# Substitutions in a minibinder against SmtB

The target is the HTH-type transcriptional repressor SmtB from Synergistota.

Target sequence: MTENLSDPSCGAFPRQGEHQQAKADILKAVAHPIRLAIVEMLGEGERCACKICDAFSCDRTTVSKHLAVLKSFGVVEDRKEGLFVFYRLKMPCLLPFLACLERVVRKCPCPEVPGESDGE

Starting binder sequence: SLKEKVRKVAKETYEDLGVSEEIQKAADKFLDDFVDEAKEKGFDEELIEGSADFAVFWYVSIKTSS

All structures and effects described here are predictions from a model, and none has been verified by experiment.

## Glu37 to Gln

If the binder's Glu37 is changed to Gln, it is predicted to bind much less strongly. In helix 2 of the starting design, Glu37 forms a salt bridge with the target's Arg103. Gln is similar in size but neutral, and the mutant has no reliable placement on the target, so the charge probably matters.

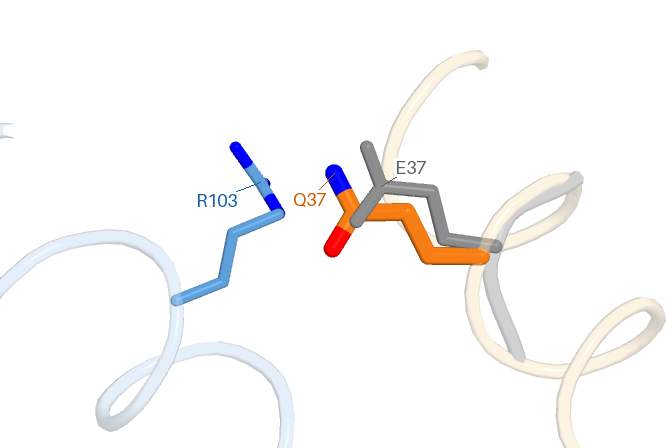
Glu37 to Gln overlaid on the earlier pose near Arg103, with the old side chain gray, the new one orange and target residues blue. Throughout, dashed lines are the polar contacts of just the one model drawn; a bond that most other predictions lack is treated as absent in the text.

## Phe34 to Val

Changing Phe34 to Val likely makes a far looser binder than the current lead, still the starting design. This helix 2 ring lies against the target's Pro96, Phe97 and Cys100. Val is also hydrophobic but may be too short to cover that patch, and no convincing complex emerges.

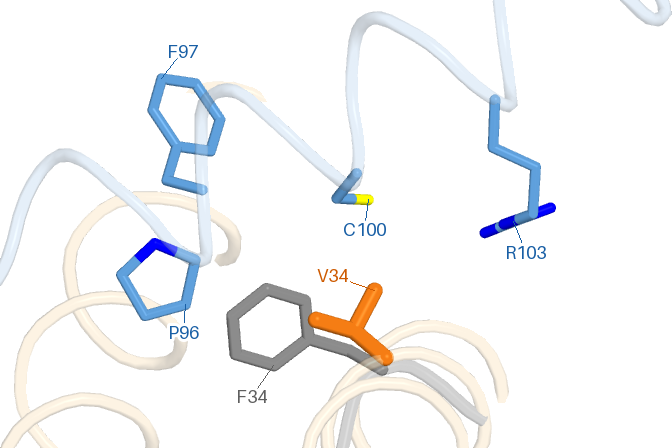
Phe34 to Val overlaid on the earlier pose, with target residues Pro96, Phe97, Cys100 and Arg103.

## Phe57 to Asn

With Phe57 changed to Asn, predicted binding drops sharply. From helix 3, Phe57 covers the target's Ala24 and Leu27 and rests against its Gln20 and Lys23. The mutant's position is uncertain, but a small amide is presumably a poor replacement for so broad a nonpolar surface.

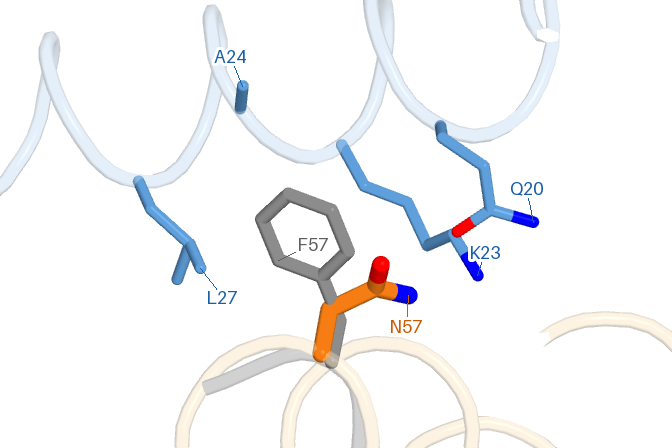
Phe57 to Asn overlaid on the earlier pose, with target residues Gln20, Lys23, Ala24 and Leu27.

## Ser51 to Leu

With Ser51 changed to Leu, the modeled association seems to deteriorate badly. Ser51, in helix 3, touches the target's Pro96 and hydrogen-bonds to its backbone at Cys93 and Phe97. So close an approach probably leaves no room for Leu, and the model cannot settle on a binding mode.

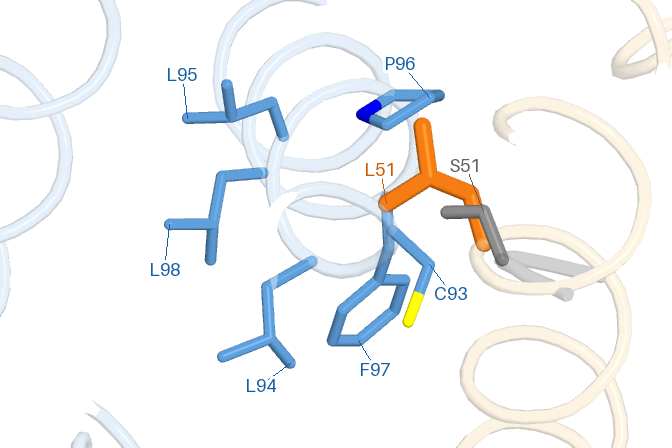
Ser51 to Leu overlaid on the earlier pose, with target residues Cys93 through Leu98.

## Leu47 to Asn and Ala55 to Leu

The model suggests that changing Leu47 to Asn and Ala55 to Leu greatly loosens binding. Both sit in helix 3, Leu47 against the target's Pro92 and Cys93, and Ala55 against its Phe97. One substitution removes nonpolar surface and the other adds bulk. With no dependable pose for this double mutant, their effects cannot be separated.

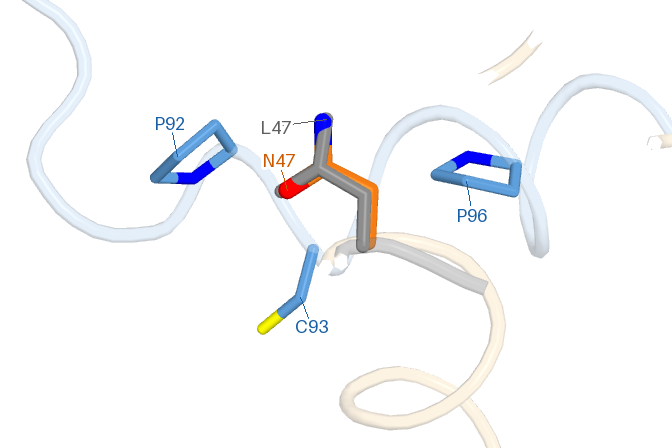
Leu47 to Asn overlaid on the earlier pose, with target residues Pro92, Cys93 and Pro96.

## Asp53 to Tyr

With Asp53 changed to Tyr, the binder is expected to bind far less tightly. Asp53, in helix 3, forms a salt bridge with the target's Lys23. Tyr replaces a short acid with a large neutral ring, so lost charge or crowding could explain why the mutant finds no clear docking position.

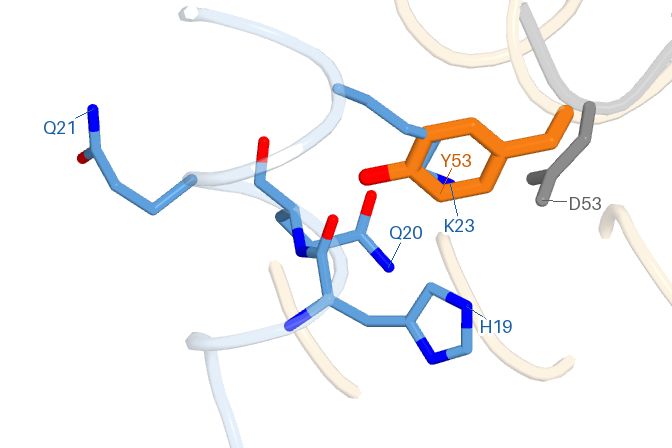
Asp53 to Tyr overlaid on the earlier pose, with target residues His19, Gln20, Gln21 and Lys23.

## Lys41 to Ile and Asp53 to Glu

If Lys41 is changed to Ile and Asp53 to Glu, the binder is predicted to bind much less strongly. Lys41, in helix 2, touches the target's Ala99, and Ile puts a branched hydrocarbon in its place. Glu53 retains the charge that pairs with the target's Lys23 but lengthens the side chain. Either could be responsible, since the mutant yields no trustworthy contacts to compare.

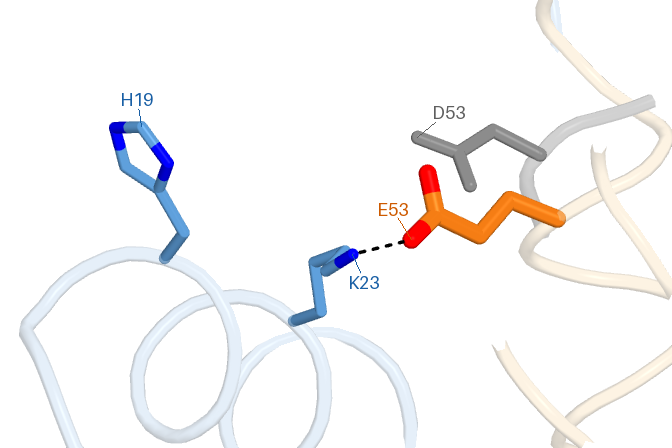
Asp53 to Glu, with target residues His19 and Lys23.

## Phe43 to Asn

Changing Phe43 to Asn likely makes a far looser binder than the current lead. From the loop between helices 2 and 3, Phe43 reaches the target's Leu95, Pro96 and Ala99. The mutant is not placed with any certainty, plausibly because a short polar side chain leaves this hydrophobic patch uncovered.

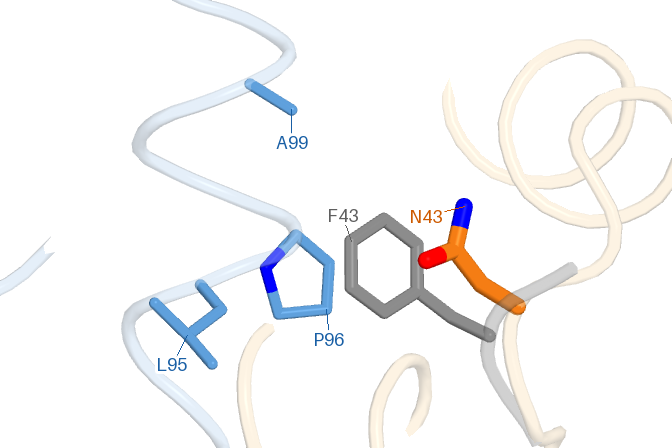
Phe43 to Asn overlaid on the earlier pose, with target residues Leu95, Pro96 and Ala99.

## Thr13 to Ser

With Thr13 changed to Ser, predicted binding falls steeply. Thr13, in helix 1, hydrogen-bonds to the target's Lys23 and touches its Gln20. Ser keeps the hydrogen bond but loses Gln20, and the binder's Phe34 also loses contact with the target's Phe97. The missing methyl group may help seat the binder, though these small changes hardly explain so large an effect.

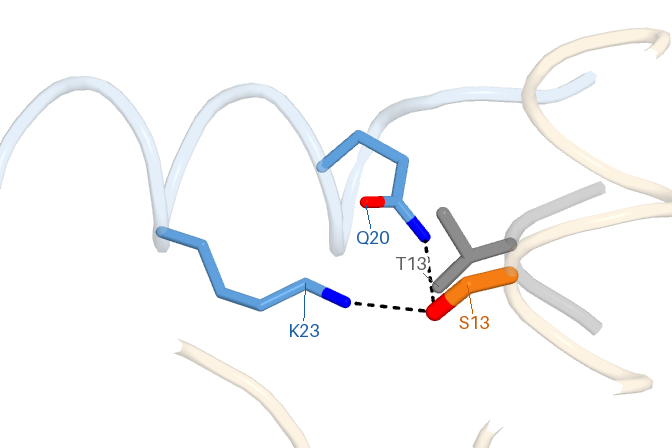
Thr13 to Ser, with target residues Gln20 and Lys23.

## Ser51 to Asn

With Ser51 changed to Asn, the modeled association seems to worsen greatly. Asn could in principle hydrogen-bond to the target backbone at Cys93 and Phe97, as Ser does, yet no credible complex forms. Both a polar and a nonpolar enlargement fare poorly here, which points to a shortage of space.

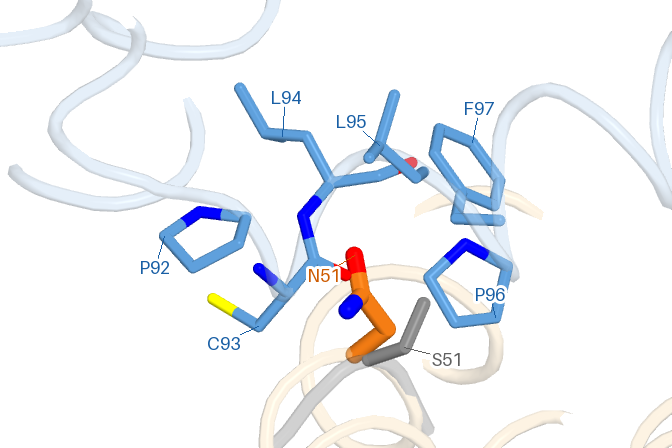
Ser51 to Asn overlaid on the earlier pose, with target residues Pro92 through Phe97.

## Phe43 to Tyr and Phe54 to Leu

The modeled complex suggests that changing Phe43 to Tyr and Phe54 to Leu tightens binding. This mutant becomes the current lead. Tyr43 keeps an aromatic ring on the target's Leu95 and Pro96 but no longer touches its Ala99. In helix 3, Leu54 retains the contacts of Phe54 with the target's Lys23, Ile26, Leu27 and Phe97 while giving up Cys93 and Leu94.

The binder's Trp58, already against the target's Phe97 and Leu101, now also reaches its Leu27. A smaller residue at 54 may let the hydrophobic surfaces fit together better, but neither substitution can be credited alone.

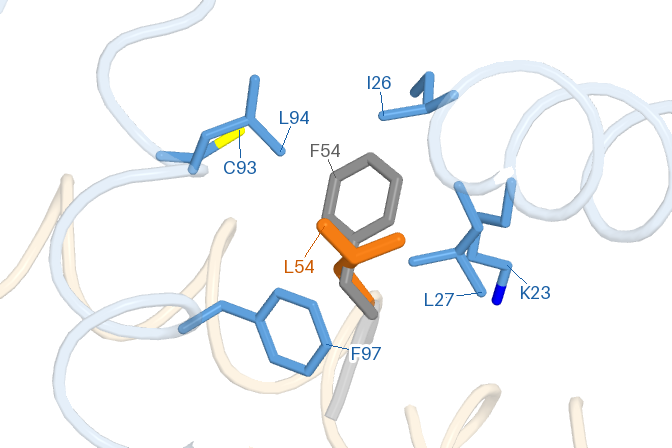
Phe54 to Leu, with target residues Lys23, Ile26, Leu27, Cys93, Leu94 and Phe97.

## Leu47 to Asn

With Leu47 changed to Asn on its own, the binder is expected to bind less tightly than the current lead. In that lead, Leu47 touches the target's Pro92, Cys93 and Pro96. Asn keeps Pro92 and Cys93 but loses Pro96. Proline rings offer no hydrogen-bonding partner for an amide, which probably makes Leu the better match.

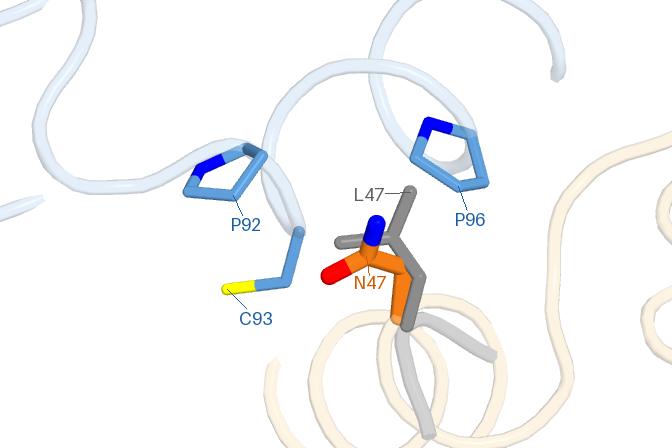
Leu47 to Asn, with target residues Pro92, Cys93 and Pro96.

## Lys41 to Glu

If Lys41 is changed to Glu, the binder is predicted to bind more strongly. The contact with the target's Ala99 gives way to a salt bridge with its Arg103, which already pairs with the binder's Glu37. Reversing the charge probably turns an unfavorable neighbor of that arginine into a partner. Glu41 joins Tyr43 and Leu54 in the current lead.

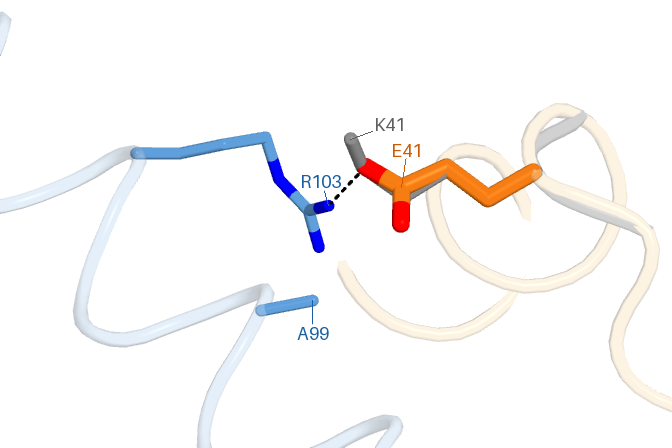
Lys41 to Glu, with the previous binder overlaid on the new pose beside target residues Ala99 and Arg103.

## Leu54 to Pro

Changing Leu54 to Pro likely makes a much looser binder than the current lead. Leu54 lies against the target's Lys23, Ile26, Leu27 and Phe97. Pro has less reach and lacks the backbone NH needed within a helix, so it may both empty this site and distort helix 3. The mutant has no well-defined bound position.

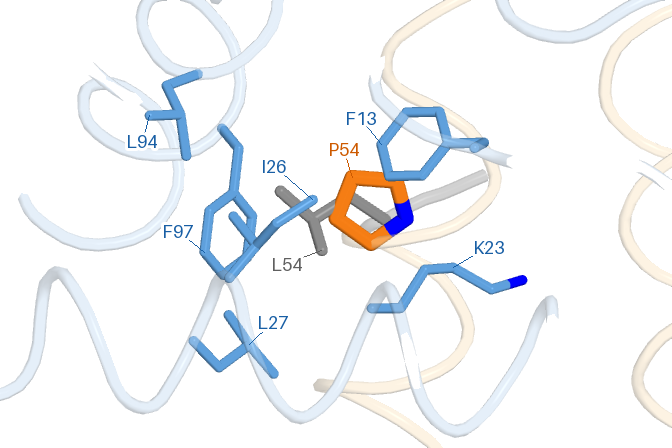
Leu54 to Pro overlaid on the earlier pose, with target residues Phe13, Lys23, Ile26, Leu27, Leu94 and Phe97.

## Thr13 to Ile

With Thr13 changed to Ile, predicted binding goes down markedly. In the current lead, the contact Thr13 makes is its hydrogen bond to the target's Lys23. Ile keeps the branching but has no hydroxyl, and its docking is unresolved. Taken with the Ser mutant, this suggests that the site needs both the hydroxyl and the shape of Thr.

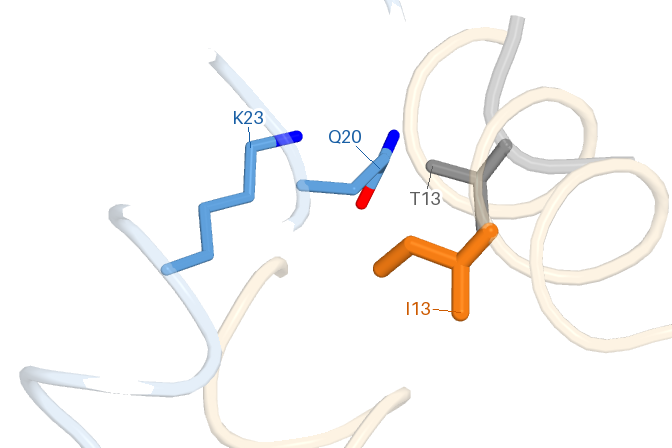
Thr13 to Ile, with target residues Gln20 and Lys23.

## Phe34 to Trp and Leu47 to Glu

With Phe34 changed to Trp and Leu47 to Glu, the modeled association seems to weaken severely. Trp may be too large where Phe meets the target's Pro96, Phe97 and Cys100. Glu brings a charge to the mostly nonpolar surface of the target's Pro92, Cys93 and Pro96. No reliable pose results, and either substitution or both could be the cause.

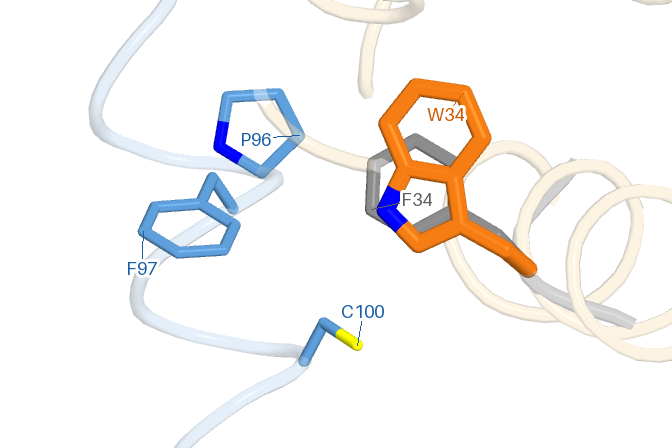
Phe34 to Trp overlaid on the earlier pose, with target residues Pro96, Phe97 and Cys100.

## Ser51 to Gly

The modeled complex suggests that changing Ser51 to Gly tightens binding relative to the current lead, and the substitution is kept. Ser's hydrogen bonds to the target backbone at Cys93 and Phe97 disappear, and Gly only grazes those residues and Pro96. Nearby, the binder's Leu54 trades the target's Leu27 for Leu94, and the binder's Leu47 loses the target's Cys93.

These contacts do not explain the gain by themselves. Alongside the Leu and Asn mutants, however, the result suggests that clearance for helix 3 matters more here than hydrogen bonding.

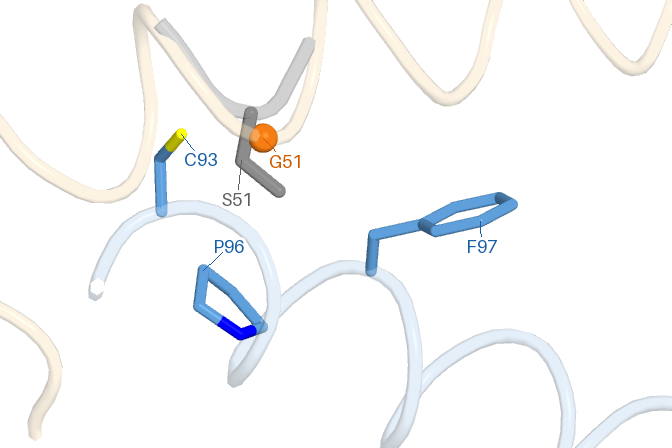
Ser51 to Gly, with target residues Cys93, Pro96 and Phe97.

## The resulting design

The best design carries Lys41 to Glu, Phe43 to Tyr, Ser51 to Gly and Phe54 to Leu. It is predicted to bind far better than the starting design, and its interface is modeled with confidence.

Final binder sequence: SLKEKVRKVAKETYEDLGVSEEIQKAADKFLDDFVDEAKEEGYDEELIEGGADLAVFWYVSIKTSS

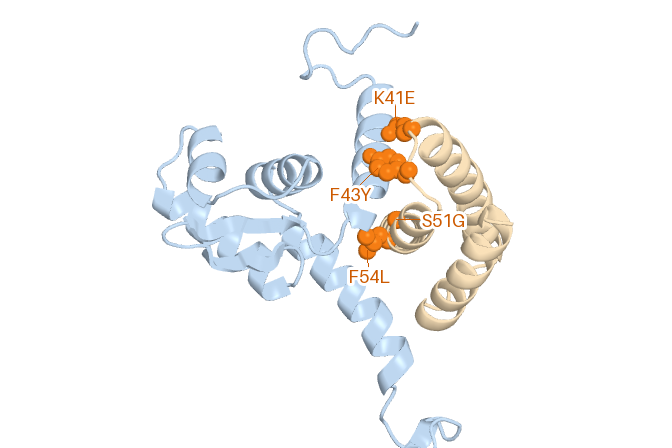
The whole final complex, with the target pale blue, the binder pale orange and the side chains that differ from the start as orange spheres.

## What the target wants from a binder

The predictions favor hydrophobic cover over two helical stretches of the target, Gln20 to Leu27 and Pro92 to Leu101. On the binder, that means Phe at 34 and 57, an aromatic ring at 43 and Leu at 47. Leu54 spans both stretches, although its benefit appears only together with Tyr43. The binder's Phe30 and Trp58 add nonpolar contacts but remain untested. Position 51 does best as Gly, apparently because the target backbone is so close.

Around this core, the predictions favor acids opposite the target's basic residues, with binder Glu37 and Glu41 facing Arg103 and binder Asp53 facing Lys23. The same lysine is best served by Thr at binder position 13, rather than Ser or Ile.

The predictions argue against neutralizing Glu37, replacing Asp53 with Tyr, shrinking Phe34, putting Asn at the hydrophobic positions 43, 47 or 57, enlarging residue 51, or placing Pro at 54. Trp34, Ile41, Glu47, Glu53 and Leu55 appear only in unfavorable double mutants, so their individual effects remain open.